User: How can a nanobody grip a site that mixes exposed tyrosines and a lysine-rich patch with scattered acidic side chains? The target is bis(5'-nucleosyl)-tetraphosphatase (asymmetrical) from Amygdalobacter.

Target: MAREKSCGAIAFTCLNGVRYYVIVQQIDGHHGFPKGHVEGDESEIMTAMREIKEETGLEPKIMHGFRYEDSYLLPNKADTLKQVIYFLAEYSNQILVPQASEIKQIELLPYDEAYQRLEYYSLKRALHLAEHFLQTSK

Starting nanobody: QVQLVETGGGLVQPGGSLKLSCAASGSINSDSTMGWYRQAPGKQRELVATMFPNGRTYSEDSVKGRFTISRDNAKNTVYLQMNSLKPEDTAVYYCNARFDPDGEYAYWGQGTQVTVSS

Here is the predicted structure of the unmutated complex.
């Protein structure tokens, strides 16, 4: 069985007491979080940090205790398991720089607006769990 | 396995309309995106319109206001209504279904020819 793994992070910042999530719009128009394929011997966190920096210019801090995983078989590619891993990461005082070749725009959105912006149910679930984690673990 | 079959292409005069259909057979993940791409002779395949799992749509700027993507979930079918057709819309139109946001692992139809000429 072949395996494919992508890692990224739900990135956020707090401005004037309000939490804002980093939502990227891909070239094909969908909204999501920065992520990409594991390269070489990278750990999941190394991949997530590299992809966040490439796609958004951010160098956030990964929060301990949050790891969202979605796994599925690719229906058009026999015996390939796809895994997508999202960490949760906070940043402050940094400039967003969209990677022009892959990112159409980046938005900073509070939870309710971010939730509505996401088209994929798996990403809505990841965001919900991240918000819940942030509300209950501190 | 999923198979995609496009229908509805043809020859039409400038200013005319066509409605393309893409019927999907087999099991489609509820978190799947369906869409339309086109490829004109000598050009690369380009996105035309996308229908995301939550029903939101996205259209390429050159077709905004003229083309509308829609879906009938009971029939497992996505449509492309093409109005105010122009000669530059001439292309083979492909339906696809994607099961991940990256789109690397997608089903494609065989395509249907649309020709806009006076």
């Amino acid at each position: 069985m072949a395996r494919e793994k992508s890692c990224g992070a739900i990135a956020f910042t707090c401005l004037n007491g309000v939490r804002y999530y980093v939502i990227v719009q891909q070239i094909d128009g969908h909204h999501g979080f920065p992520k990409g394929h594991v390269e070489g011997d990278e750990s999941e966190i190394m991949t997530a940090m590299r992809e966040i920096k490439e796609e958004t210019g951010l160098e956030p801090k990964i929060m301990h205790g949050f790891r969202y995983e979605d796994s599925y078989l690719l229906p058009n590619k026999a015996d390939t398991l796809k895994q997508v891993i999202y960490f949760l990461a906070e940043y402050s005082n940094q400039i967003l720089v969209p990677q022009a070749s892959e990112i159409k725009q980046i938005e900073l959105l509070p939870y309710d607006e971010a939730y509505q912006r996401l088209e994929y149910y798996s990403l809505k679930r990841a965001l919900h769990l991240a918000e819940h984690f942030l509300q209950t673990s501190k | 396995q999923v198979q995609l079959v496009e229908t509805g292409g043809g020859l039409v005069q400038p200013g005319g309309s066509l409605k393309l259909s893409c019927a999907a057979s087999g099991s489609i993940n509820s978190d799947s995106t369906m869409g339309w791409y086109r490829q004109a002779p000598g050009k690369q395949r380009e996105l035309v319109a996308t229908m995301f799992p939550n029903g939101r749509t996205y259209s390429e700027d050159s077709v905004k206001g003229r083309f509308t993507i829609s879906r009938d979930n009971a029939k497992n079918t996505v449509y492309l209504q093409m109005n105010s057709l122009k000669p530059e819309d001439t292309a083979v139109y492909y339906c696809n279904a994607r099961f991940d946001p990256d789109g690397e692992y997608a089903y494609w139809g065989q395509g249907t020819q649309v020709t806009v000429s006076s």

Expert: It has to cover the rings and complement the charges, although a side chain attracted by one neighbour may be repelled by the next. All structures and outcomes here are computed; no binder has been made or measured. Numbering is sequential along each chain, with no antibody scheme, and each trial is compared with the best design so far, the template.

User: What does T33→S/P101→D/G103→E do?

Expert: In CDR1, T33 hydrogen-bonds to target Y120. In CDR3, P101 rests on target H30 and Y120, while G103 has no lasting contact. The result is a large predicted gain, and this becomes the template. S33 keeps the bond and adds packing on Y120, while D101 retains proline's contacts and forms a salt bridge with target K35. E103 sits near the like-charged target D28. The bridge and snugger fit plausibly help, though no substitution is isolated.

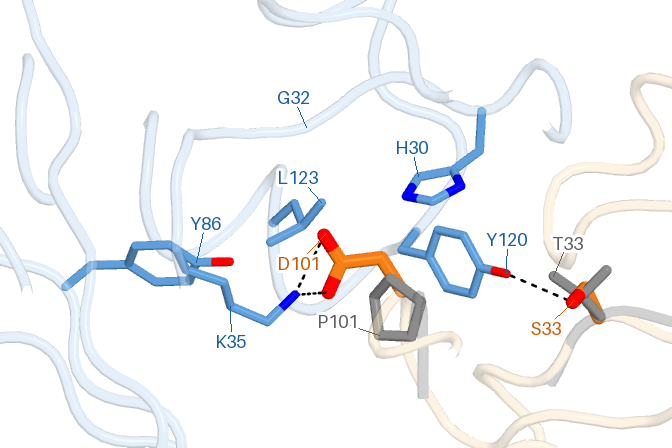
P101→D and T33→S, old side chains gray and new ones orange, are shown with target H30, K35 and Y120 in blue. These views use one predicted model apiece and draw its polar contacts as dashes; the text goes by what most predictions agree on, which may be fewer bonds.

User: And F52→M/D102→E?

Expert: F52 in CDR2 covers target G29, H30, E119 and Y120; D102 pairs with target K82. Predicted affinity decreases. E102 additionally reaches target S6, K35 and H37, but neither M52 nor binder S33 packs against Y120. Uncovering that ring may outweigh the added polar contacts.

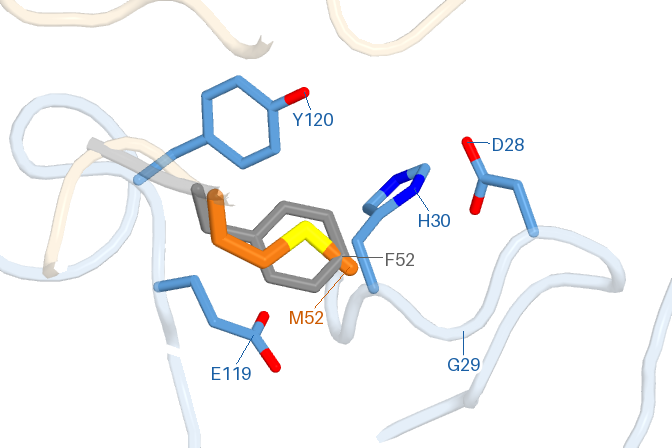
F52→M is shown with target G29, H30, E119 and Y120.

User: What about S33→K/Y107→R?

Expert: S33 bonds to target Y120, and Y107 in CDR3 lies against target P75 and N76. This trial underperforms badly in silico. No reliable arrangement emerges, so contacts cannot explain it; lysine may be too long for serine's space.

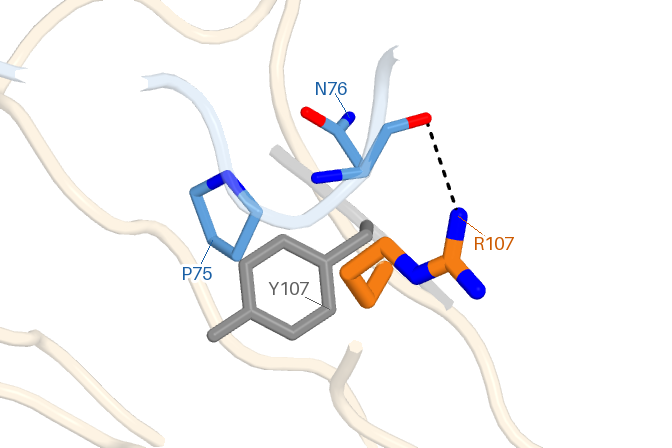
Y107→R is shown beside target P75 and N76.

User: How does S32→P/D102→E/Y107→H fare?

Expert: S32 has no stable partner, D102 pairs with target K82, and Y107 meets target P75 and N76. The predicted loss is large. H107 keeps those neighbours and E102 adds target S6 and K35, but binder D31 loses target Y120 and Y121. Proline may distort CDR1 next to it.

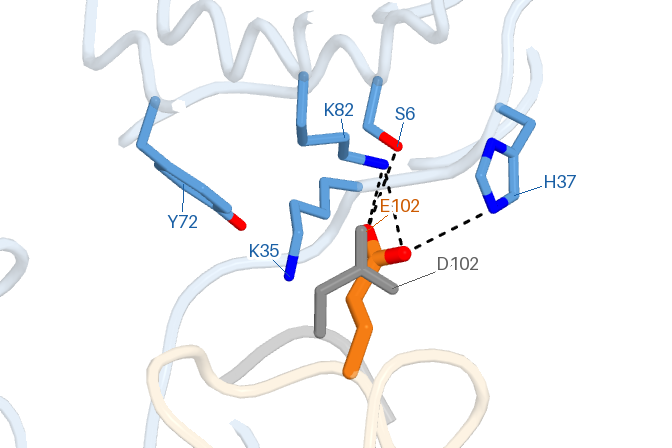
D102→E is shown among target S6, K35 and K82.

User: What happens with P53→I/Y105→K?

Expert: P53 in CDR2 sits on target Y120 and Y121. Y105 in CDR3 bonds to target E4 and H37 and touches L74 and K82. The variant is predicted to bind more weakly. I53 loses steady contact, K105 moves to target Y72, and binder D31 leaves the tyrosines, suggesting that the whole nanobody shifts.

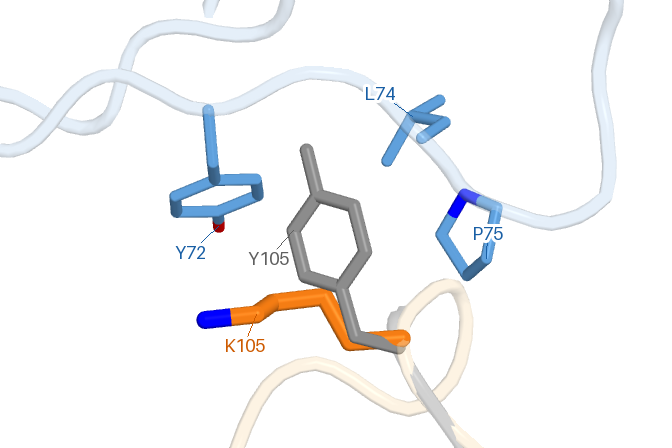
Y105→K is shown with target Y72, L74 and P75, the old binder overlaid on the new pose.

User: And S33→A/Y58→N/Y105→N?

Expert: S33 bonds to target Y120, and Y105 to target E4 and H37. Y58 in CDR2 covers target D28 and G29 and bonds to target K104. The combination is predicted to be neutral, so the template stays. A33 only grazes Y120, but N58 bonds to the D28 backbone and N105 to target K77, perhaps offsetting what is lost.

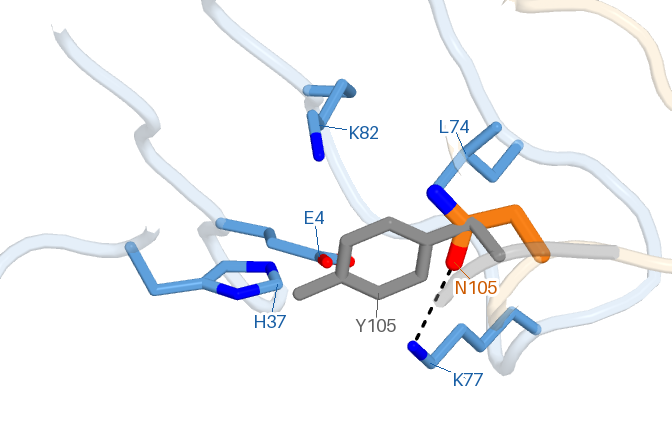
Y105→N is shown with target E4, H37, L74 and K77.

User: What of S32→F/N54→R/Y105→D?

Expert: S32 lacks a steady contact, N54 in CDR2 touches target E119, and Y105 bonds to target E4 and H37. This is predicted to be deleterious. F32 finds target P75, R54 reaches target Y121, and D105 bridges to target K82. However, D105 also approaches the acidic E4, and binder D31 loses its bonds to the target backbone; either could explain the decline.

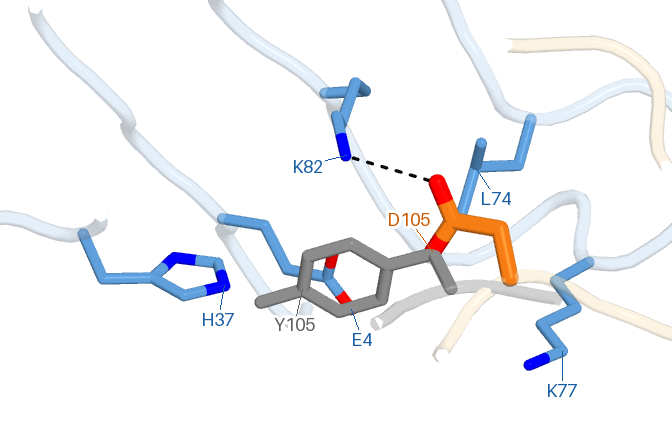
Y105→D is shown with target E4, L74 and K82.

User: What follows from S33→I/F52→L/D100→E?

Expert: S33 and F52 both touch target Y120, while D100 in CDR3 bonds to target Y72. Predicted affinity decreases sharply. The complex is too uncertain to read contacts from, though disturbed packing around Y120 is one possibility.

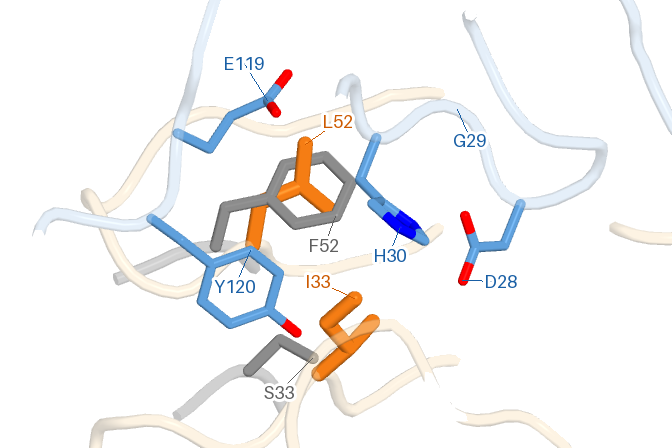
F52→L and S33→I are shown with target H30, E119 and Y120.

User: And D100→S/Y105→N?

Expert: D100 bonds to target Y72, and Y105 to target E4 and H37. This pair is predicted to bind more tightly and is carried forward as the template. S100 bonds to target S122 and, through its backbone, Y120. N105 bonds to target E4 and K77, while binder D102 takes over Y72. Shedding a charge from a very acidic loop may help it settle. Y105→N also appears in the neutral trial, so neither substitution earns sole credit.

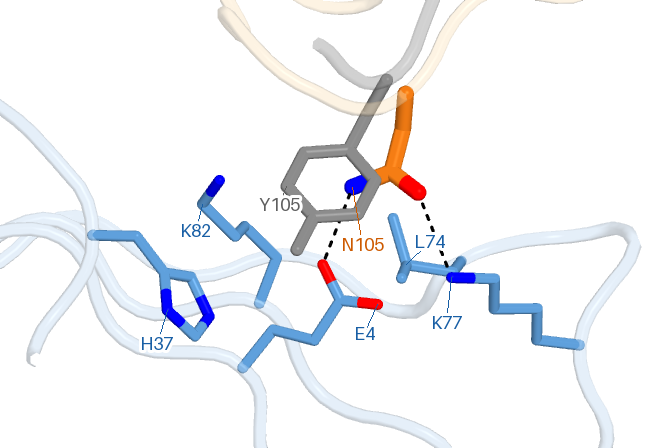
Y105→N is shown near target E4, L74 and K77.

User: How about F52→K/E103→L?

Expert: F52 covers the patch around target Y120. In this template, E103 bridges to target K35 and K82 and bonds to S6 and the H37 backbone. A large predicted loss follows. K52 pairs with target E119 but leaves Y120, and L103 holds nothing steadily. The new ion pair apparently cannot replace aromatic packing and the carboxylate's network.

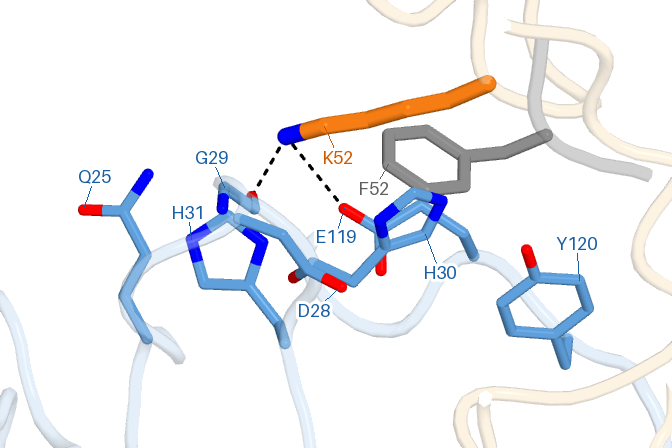
F52→K is shown with target G29, H30, E119 and Y120.

User: What does F52→Y/Y58→E/D102→E give?

Expert: F52 spans target G29, H30, E119 and Y120, Y58 meets target D28, G29 and K104, and D102 holds target Y72 and K82. The design is predicted to bind far more weakly. Y52 keeps most of the packing and E102 keeps its partners, but E58 retains only G29, and framework L47 loses target D28. Replacing a ring with an acid near D28 is a plausible cause.

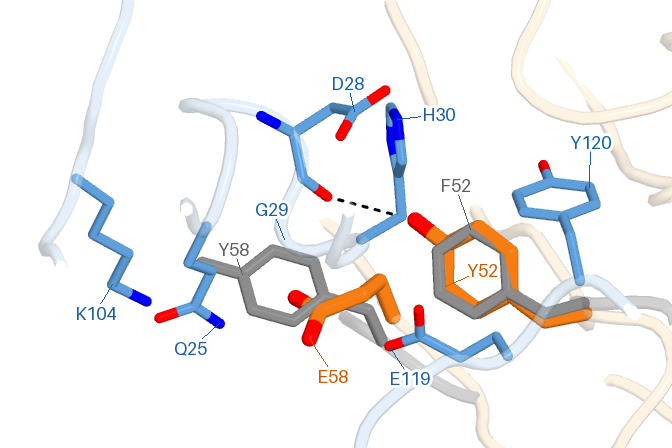
F52→Y and Y58→E are shown with target D28, G29, K104 and Y120.

User: And D31→L/Y58→K/F99→Q?

Expert: D31 bonds to target Y121 and S122, Y58 to target K104, and F99 in CDR3 lies against target Y72 and P75. The trial underperforms in silico. L31 merely touches Y121, K58 faces the positive K104, and Q99 just brushes target Y120. Lost bonds, lost packing and repulsion may all contribute.

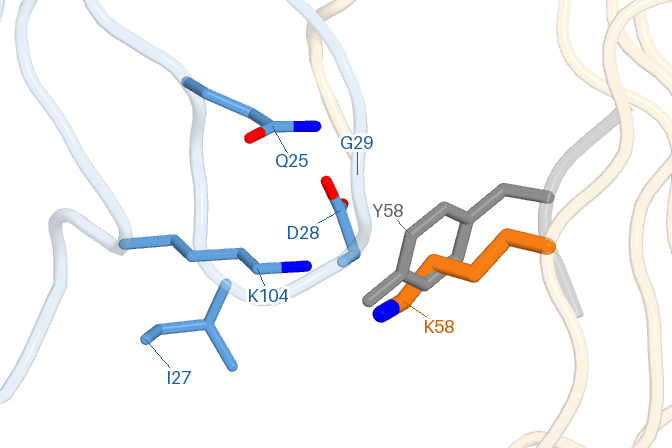
Y58→K is shown with target D28, G29 and K104.

User: What about D31→T/R56→M/S100→F?

Expert: D31 and S100 both bond to target S122. R56 in CDR2 pairs with target E119 and bonds to the target's R117 backbone. The set is predicted to be strongly deleterious. T31 scarcely reaches target Y120, M56 touches E119 without a bridge, and F100 trades S122 for target Y72. Nonpolar contact seems a poor replacement for these polar links.

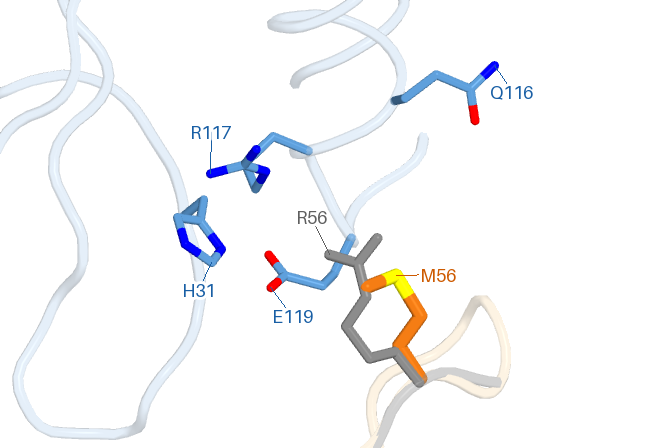
R56→M is shown with target R117 and E119.

User: How does S33→N/N54→S/Y58→Q compare?

Expert: S33 holds target Y120, N54 touches target E119, and Y58 covers target D28, G29 and K104. Predicted affinity decreases greatly. Each replacement makes only glancing contact, and binder F52 loses Y120, suggesting that polarity without the matching shape is insufficient.

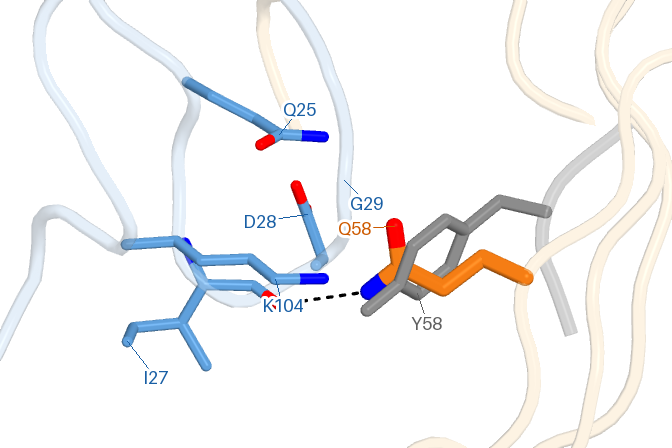
Y58→Q is shown with target Q25, I27, D28 and K104.

User: And D31→G/S100→D/E104→D?

Expert: D31 and S100 bond to target S122, while binder E104 rests on target H37, near E4. Here the predicted loss is large. G31 nearly loses contact, D100 approaches the acidic target D70, and D104 shifts to target L74, still near E4. Lost CDR1 bonds and added repulsion are likely contributors.

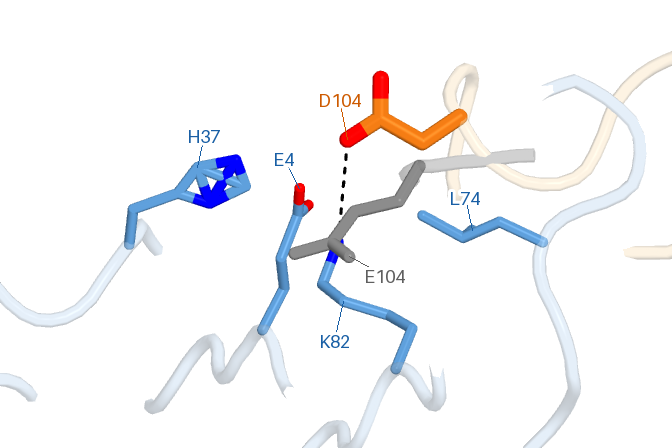
E104→D is shown with target E4, H37 and L74, the old binder overlaid on the new pose.

User: Which design comes out best overall?

Expert: The one carrying T33→S/D100→S/P101→D/G103→E/Y105→N, a large predicted gain over the start, with a confidently modelled interface.

Final sequence: QVQLVETGGGLVQPGGSLKLSCAASGSINSDSSMGWYRQAPGKQRELVATMFPNGRTYSEDSVKGRFTISRDNAKNTVYLQMNSLKPEDTAVYYCNARFSDDEENAYWGQGTQVTVSS

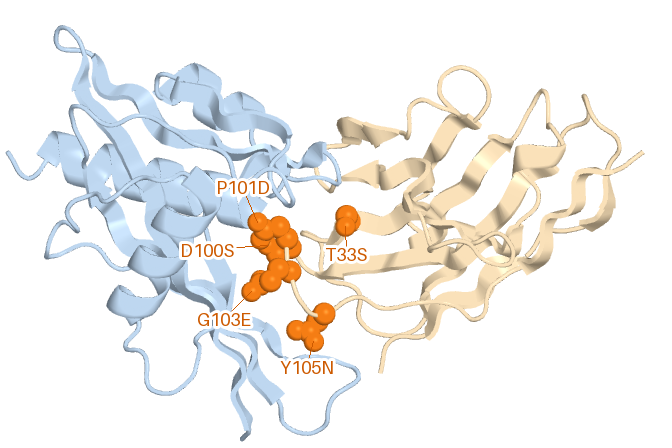
The final complex shows the target in pale blue and the binder in pale orange, with substituted side chains as orange spheres.

User: What does this target want from a binder?

Expert: The predictions favor enclosing the target's E119 to S122 stretch with a hydrogen-bonding aspartate at binder position 31, small serines at 33 and 100, phenylalanine at 52, proline at 53 and arginine at 56. They favor tyrosine at 58 across target D28, G29 and K104, acids at binder 101 to 103 facing target K35 and K82, and a neutral polar residue at 105 between target E4 and K77. Binder F99 and Y107 supply rings against target P75.

Because the substitutions come in groups, these preferences are inferences. The predictions disfavor designs that enlarge binder residue 33, put a charge at 58 or 105, uncover target Y120, or surrender the hydrogen bonds of binder D31, even when new salt bridges form elsewhere.